# Design review: a minibinder against a Bacteriovorax substrate-binding protein

An aspartate on a short helix, flanked by aromatic side chains, is the most distinctive residue of this site. It belongs to the target, a family 3 ABC transporter substrate-binding protein from Bacteriovorax sp. DB6_IX, or possibly one domain of it.

Target sequence: MIDFLNEVNHQTDLKFVYKVTPYPRLIESLKNDQVDIGILYPNSMAGIDKQKLFPTLGNQNYIISFKHKKLDLHLMPKTIGIIRGASYSNFVDDYPKKYKIPLKNYEIGIKMVKAKRLDYLMIPSTVLYSLCPMKVCGNSKLTFVEPVNEKKNWVHATKLAKPKILKKFRAAHDFVLKKQGYQHLHDLLNRK

Starting binder, 88 residues: NKAVAKERVKFKRLFRATEKSIKYLKSAPKAQRKALRAKIAKLQAKLKVSADRLRKLLQADDKAKQERGEIPGKNDGGGNQPIAIKVK

A model of the two together, with the target as the first chain:
């Protein structure tokens, strides 16, 4: 996403300053008009749906384990680690909150699932491939890796993002998306 | 997808029923515990079937979308981190 947005910024005469921001803080900033634009996975429980404008790049989401060889969430009290404030998949979103363990980051999540303090971890493809190349996280091999869904990030805007700015941002976004071959993923995730 | 929506409702109902029954077992009279464990086992079996079906339905829906286009490489950059943007 950062490399994509750097190229988007180069396509305009505007200076877009972007900052990686935790889900709870970005959601609050969008609600309170503290930023112009926010890019995140949609979360219907966060109260920002009316600010959602258009989809952008997404990920394949996975569930992983070091403890189990299959996905067996029906046997309570199995736990799944998720990034705090994130909405990855309807399947996991519907899992009871009591058994969803909020995490600060994926590195902590990997440590906890390796130590068998979590049964499962929800992780996007880009992070999985970075932290666990060939299903090995450091020196430990995963016992379970399974895709769950694909999810697009969505561009959200506040009242601070004036129509002219949004038009320029979207035009640059769509140009870079097409130019760099991202259009196939965008079309796949944006169908119907 | 209609099949996904239907199975989600079934899964949620079975999950809640199973959780309630397990909670009640902790305080149930001794005479009722054998029958209650049998009920829980039946609920867990139904829940497993529903969970497996829901997971497969979600995976099939995602696979159909992928078959209509190329899956992006490492640098598709969907990202795992939310991004705030300000205009100077």
């Amino acid at each position: 996403m950062i490399d994509f947005l750097n190229e988007v910024n180069h396509q305009t005469d505007l200076k877009f300053v972007y900052k990686v921001t935790p889900y709870p803080r970005l959601i609050e900033s969008l609600k309170n008009d503290q930023v112009d634009i926010g890019i995140l996975y949609p979360n219907s429980m966060a109260g920002i749906d009316k600010q959602k404008l258009f989809p952008t790049l997404g990920n394949q989401n996975y569930i992983i384990s070091f403890k189990h060889k299959k996905l067996d969430l029906h046997l309570m009290p199995k736990t799944i680690g998720i990034i705090r404030g994130a909405s990855y998949s309807n399947f996991v979103d519907d899992y009871p909150k009591k058994y969803k363990i909020p995490l600060k980051n994926y590195e902590i999540g990997i440590k906890m699932v390796k130590a068998k303090r979590l049964d499962y971890l929800m992780i996007p493809s880009t992070v999985l491939y970075s932290l666990c190349p060939m299903k090995v996280c450091g020196n430990s091999k995963l016992t379970f890796v399974e895709p769950v869904n694909e999810k697009k990030n969505w561009v959200h805007a506040t009242k601070l993002a004036k129509p002219k700015i949004l038009k320029k941002f979207r035009a640059a976004h769509d140009f870079v998306l097409k130019k760099q071959g991202y259009q196939h993923l965008h079309d796949l995730l944006n169908r119907k | 997808n209609k099949a996904v929506a239907k199975e989600r409702v079934k899964f949620k109902r079975l999950f809640r029923a199973t959780e309630k029954s397990i909670k009640y077992l902790k305080s149930a009279p001794k005479a009722q515990r054998k029958a209650l464990r049998a009920k829980i086992a039946k609920l867990q079996a139904k829940l497993k079937v529903s969970a497996d079906r829901l997971r497969k339905l979600l995976q099939a829906d995602d696979k159909a979308k992928q078959e209509r286009g190329e899956i992006p490489g490492k640098n598709d950059g969907g990202g795992n981190q939310p991004i705030a943007i300000k205009v100077k």

Nothing was measured in a lab: every structure was computed, and every effect was judged from a predicted interface. Mutations always refer to the binder, and each round was compared with the template, the best design up to that point. The first template was the starting binder, which the prediction could not place reliably.

## The helices and the loop beyond them

Round 1 combined F15->Q in helix 1 with R68->A in helix 2, and was expected to make little difference. Q15 only grazed target P96 and A68 only grazed target K152, so neither offered an obvious anchor.

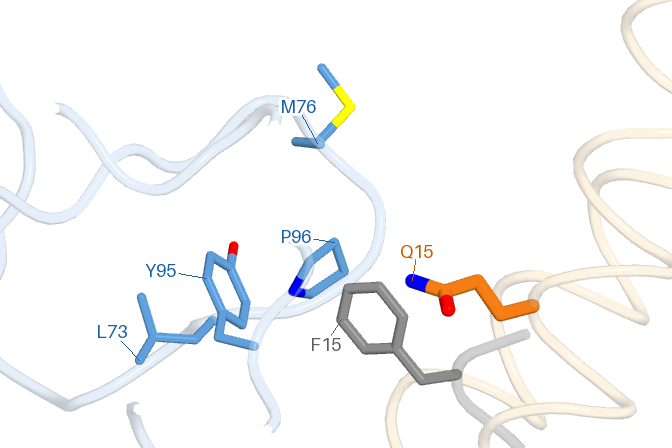
F15->Q near target M76, Y95 and P96, with the old side chain gray, the new one orange and target residues blue. The close-ups each come from a single predicted structure, whose polar contacts are dashed; only those that persist from model to model count as bonds in the text.

In round 2, E19->M, Q66->Y, G77->L and G78->Y were expected neither to help nor to hurt. Y66 lay against target L128, Y129, K135 and V145, and Y78 against target M1, F4 and L57, while M19 and L77 found little. These aromatic contacts brought no gain, and the starting binder remained the template.

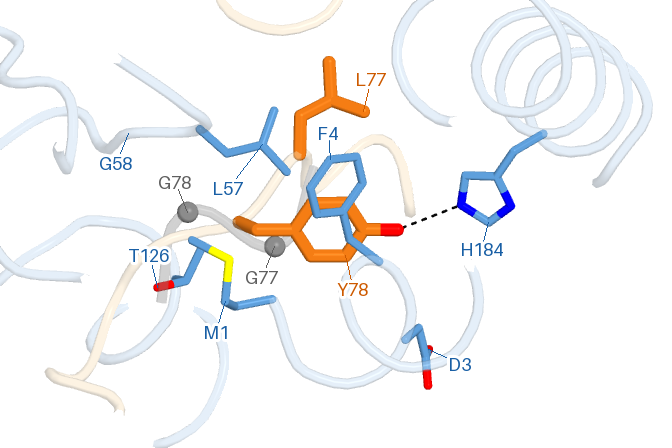
G78->Y and G77->L near target M1, F4, L57 and G58.

Round 3 brought L54->F, Q66->D, P72->D and D76->N, which together were expected to help greatly. The binder now had a defined pose. F54 rested on target D94, N76 rested on target Y41, and D72 brushed target P42, N43 and K151. D66 formed a salt bridge with target K152 and a hydrogen bond to its backbone. An acid plausibly suited that pair of lysines, though no mutation could be credited alone. All four were carried into the new template.

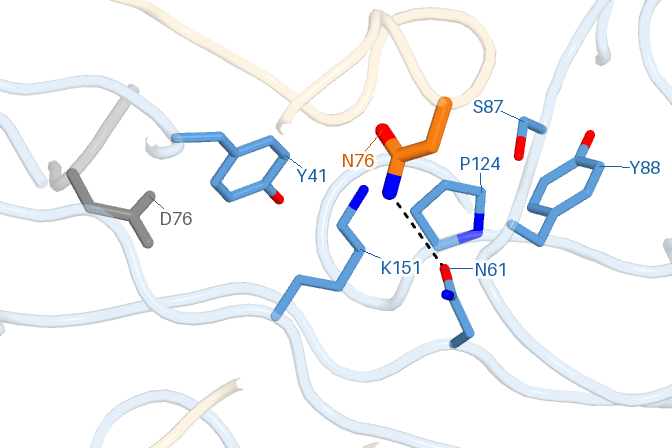
D76->N near target Y41, Y88 and K151, with the old binder laid onto the new pose.

## The loop and the terminal strand

P82->T and V87->K, in round 4, left the expected binding about level. Like the proline, T82 paired its backbone with target T21; it added another hydrogen bond there and traded target L26 for L40. K87 kept the valine's contacts with target F16 and I165, probably through its long aliphatic stem. Neither was kept.

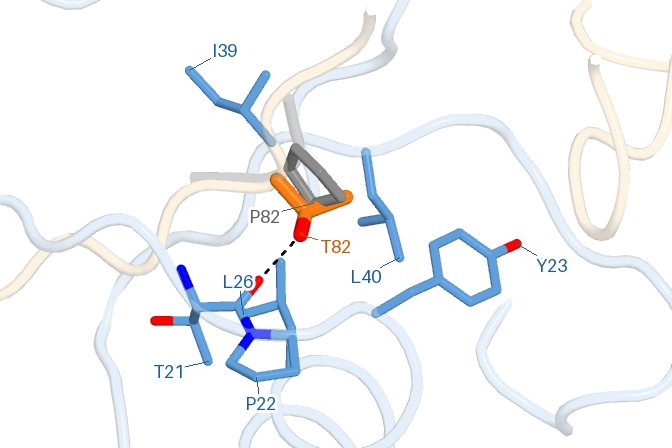
P82->T beside target T21, Y23, L26 and L40.

No real change was expected from round 5, G77->L with K88->Y. The glycine had skimmed target I83, A86 and Y106, whereas the leucine leaned on target Y41. Y88 preserved the backbone bond to target K15 and the contact with target V17, suggesting that the main chain mattered most there. The template stayed.

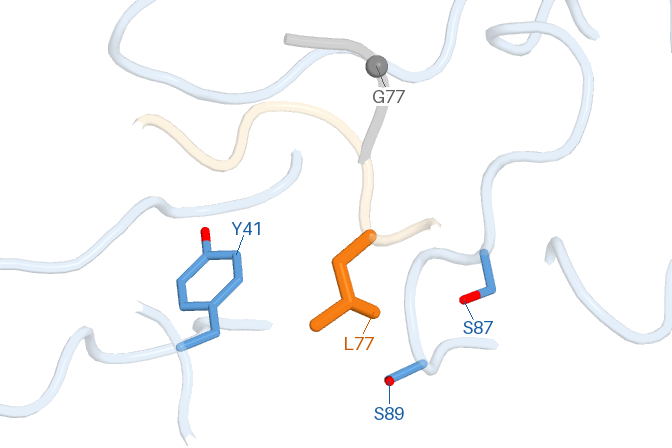
G77->L near target Y41, S87 and S89, with the old binder laid onto the new pose.

## The helical face

Round 6 paired F15->V with K48->F and was expected to hurt badly. F15 had nestled among target M76, Y95, P96 and Y99, and K48 had lain against target H74; afterwards there was no dependable pose. Valine may have been too small for that patch, but the added bulk at binder position 48 could also have been responsible.

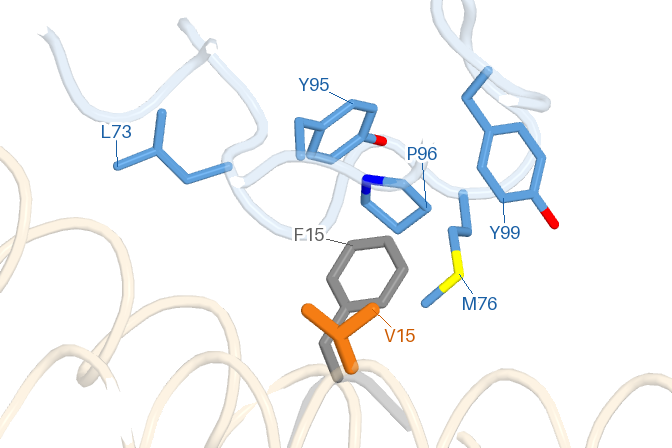
F15->V among target M76, Y95, P96 and Y99.

Round 7, with T18->F, L58->H, D66->Q and P82->D, was expected to hurt. F18 gained packing on target L75 and M76, H58 hydrogen-bonded to target D94, and D82 kept its backbone pairing. However, Q66 could not form the salt bridge with target K152, and binder K12 lost its bridge to target D94. Those ion pairs may have outweighed the gains.

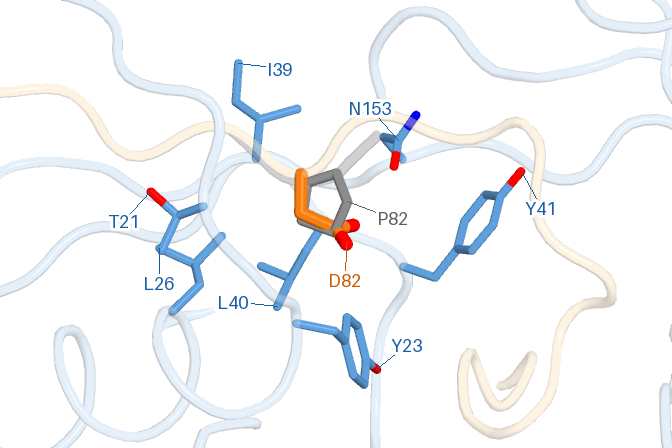
P82->D beside target T21, Y23 and L40.

For Q44->L and R68->N in round 8, the expectation was substantial harm. L44 still touched target H74, and N68 lost only a glancing contact with target W154. Elsewhere, binder E19 stopped packing on target Y99. Such small changes did not explain so large a drop.

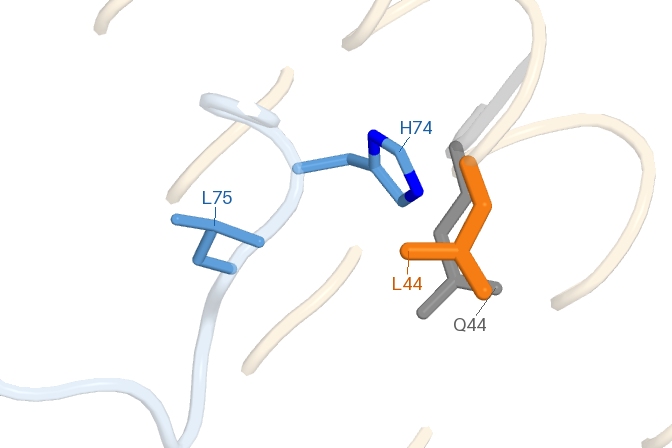
Q44->L next to target H74 and L75.

Round 9 introduced K48->A, D66->E, R68->H and D72->N, and was also expected to hurt severely. The pose shifted. A48 still reached target H74, but H68 and N72 had no stable partners. E66 lost the aspartate's bonds to target K152 and sat near the like-charged target E150. As in round 7, this suggested that binder position 66 needed aspartate's short reach as well as its charge.

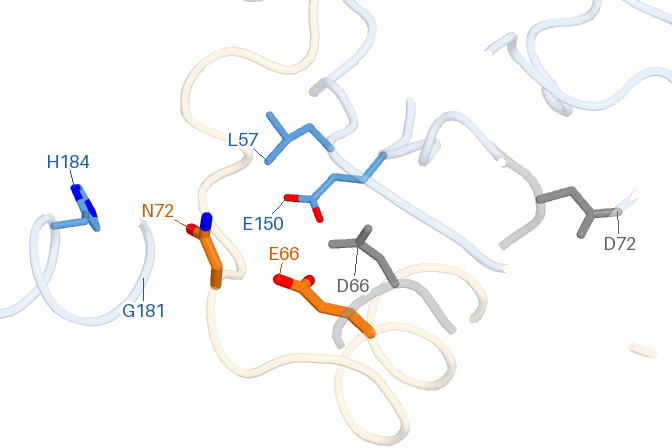
D66->E and D72->N with target L57, E150, G181 and H184, the old binder laid onto the new pose.

In round 10, F15->I with K88->L was expected to hurt a great deal. I15 held target M76, Y95 and P96 but missed Y99, and binder E19 lost its bonds to target K98 and Y99. L88 made the same contacts as the tolerated tyrosine of round 5, so suspicion fell on the missing ring. Removing that ring had cost nothing in round 1, but there had been no settled interface to lose.

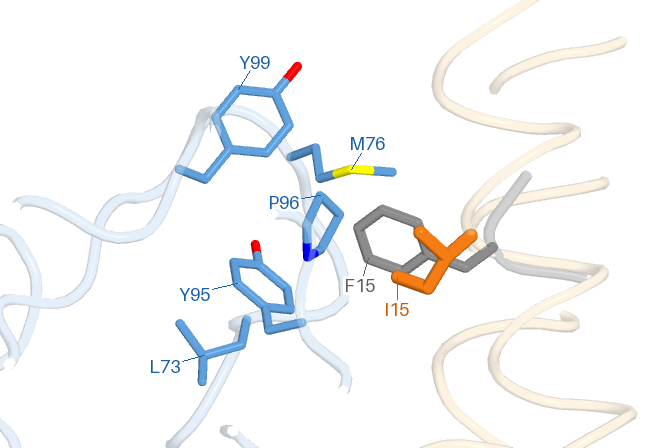
F15->I among target M76, Y95, P96 and Y99.

R8->L and Q59->E made up round 11 and were expected to do serious harm. R8 had formed a salt bridge with target D94, and Q59 a hydrogen bond to the backbone of target V148. Neither replacement held a contact; leucine has no charge, and glutamate lacks the amide's hydrogen-bond donor. The pose moved, and binder K12 and F15 also lost contacts with target D94, Y95 and P96.

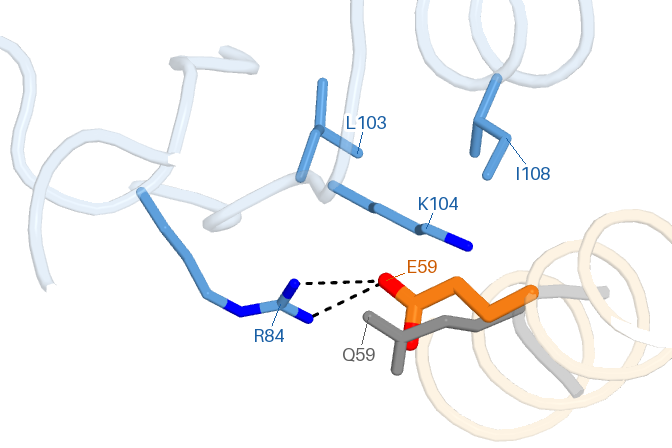
Q59->E with target R84, L103, K104 and I108, the old binder laid onto the new pose.

Round 12 tried E19->K, L47->M, P82->F and K88->L, a set expected to hurt heavily. E19 had bridged to target K98 and hydrogen-bonded to target Y99; K19 lost both bonds and put a positive charge beside that lysine. M47 and L88 kept their contacts, and F82 added target Y41. Charge reversal was the likeliest cause, although it was not isolated.

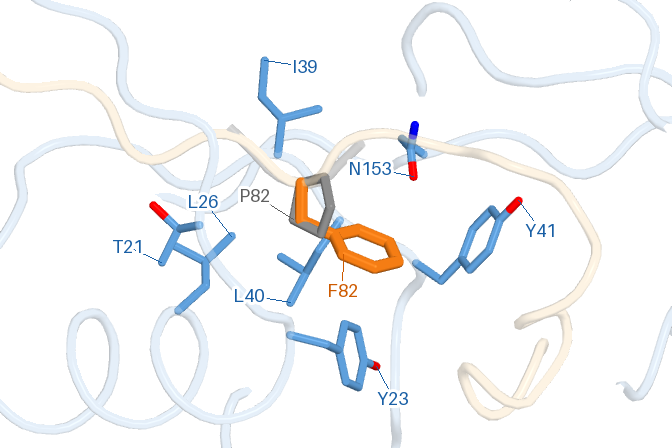
P82->F beside target T21, Y23, L40 and Y41.

## The strand and its helical neighbours

Y24->F, F54->L, N76->F and A84->S were expected to hurt in round 13. F76 spread onto target Y88 and K151, S84 added hydrogen bonds to target K19 and T21, and binder position 24 stayed off the interface. But L54 no longer reached target D94, and binder K12, R55 and Q59 each lost a contact. Gains in the tail apparently failed to offset a looser helical face.

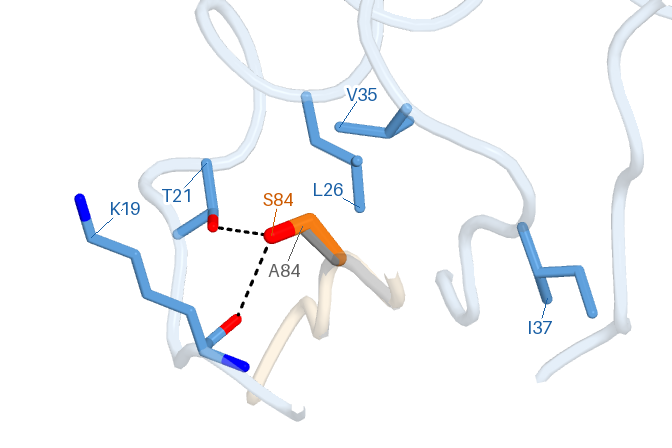
A84->S near target K19, T21 and V35.

Round 14, R68->W with K86->A, was expected to hurt sharply, and the binder could no longer be placed with confidence. K86 had paired its backbone with target V17 and covered target V35. Alanine offers less cover and favors strands less, but a bulky tryptophan replacing the lightly engaged R68 could equally have disturbed the pose.

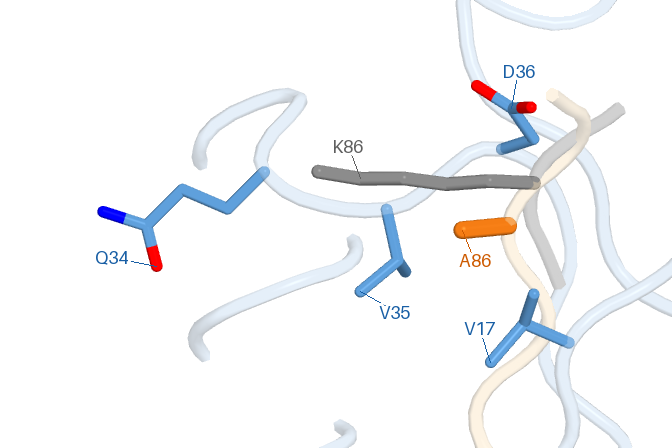
K86->A beside target V17, V35 and D36.

Major harm was expected from E19->Q and I83->V in round 15. V83 kept its backbone pairing with target I39 and its packing on target L5 and Y18, swapping target M1 for I2. Q19 lost the bonds to target K98 and Y99 and scarcely met target M76. Together with round 12, this pointed to a need for the negative charge.

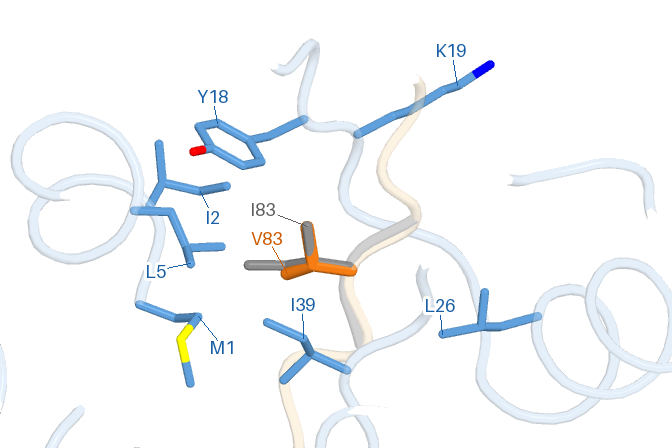
I83->V among target M1, I2, L5, Y18 and I39.

Round 16 combined E67->Y, I71->T, A84->I and I85->F, and was expected to hurt. Y67 remained peripheral, and T71 gained a hydrogen bond to the backbone of target P42. I84 added packing on target T21, L26 and V35, and F85 on target L5 and Y18, with backbone pairing intact. Crowding was possible, but the contacts gave no clear reason.

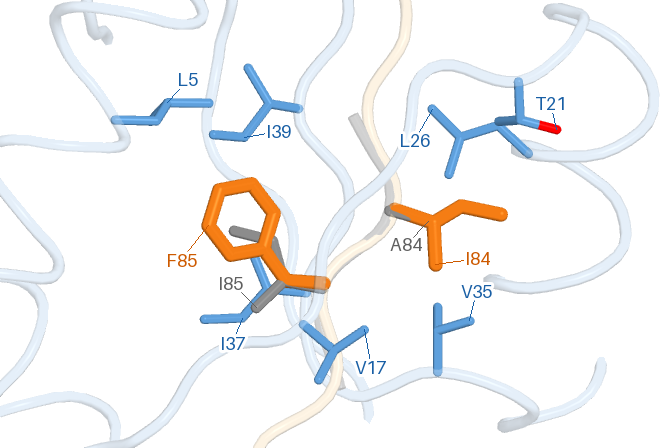
I85->F and A84->I near target L5, L26, V35, I37 and I39.

## The end of helix 2

In round 17, D62->Q with E67->D was expected to help. Q62 gave up a hydrogen bond to target N149 and settled on target S89, as did binder I71. Where E67 had only brushed target K152, the shorter D67 formed a salt bridge, joining binder D66 on that lysine. This may have outweighed the approach of binder K63 to the same positive charge. Both mutations were kept, their separate contributions unknown.

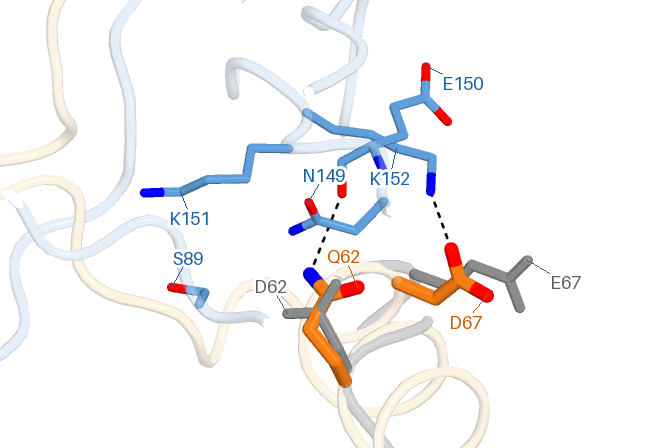
D62->Q and E67->D near target S89, N149 and K152.

## What the target wants

The round 17 design was the best overall, with a confidently predicted interface and far better expected binding than the start. It carried L54->F, D62->Q, Q66->D, E67->D, P72->D and D76->N.

Final binder: NKAVAKERVKFKRLFRATEKSIKYLKSAPKAQRKALRAKIAKLQAKLKVSADRFRKLLQADQKAKDDRGEIDGKNNGGGNQPIAIKVK

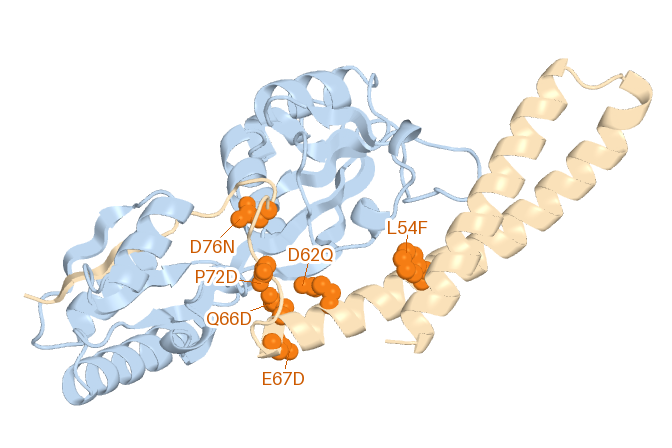
The final complex, with the target pale blue, the binder pale orange and side chains that differ from the start as orange spheres.

Mutations always came in groups, so preferences at single positions remain inferences. On helix 1, the predictions favored positive binder R8 and K12 at target D94, aromatic F15 against target Y95, P96 and Y99, and acidic E19 at target K98. On helix 2, they favored F54 over target D94, hydrophobic L58 on target F91, the amide of Q59 at target V148, and short acids D66 and D67 at target K152. In the tail, they favored N76 on target Y41 and a strand paired with target backbone on both sides, with binder I83 and I85 against hydrophobic target residues such as L5, Y18 and I39.

The predictions argued against shrinking binder F15, neutralizing or reversing E19, and replacing D66. Binder R68 also deserved caution, since every change to it in the docked template accompanied a large loss. Extra bulk along the loop and strand added contacts but never improved predicted binding.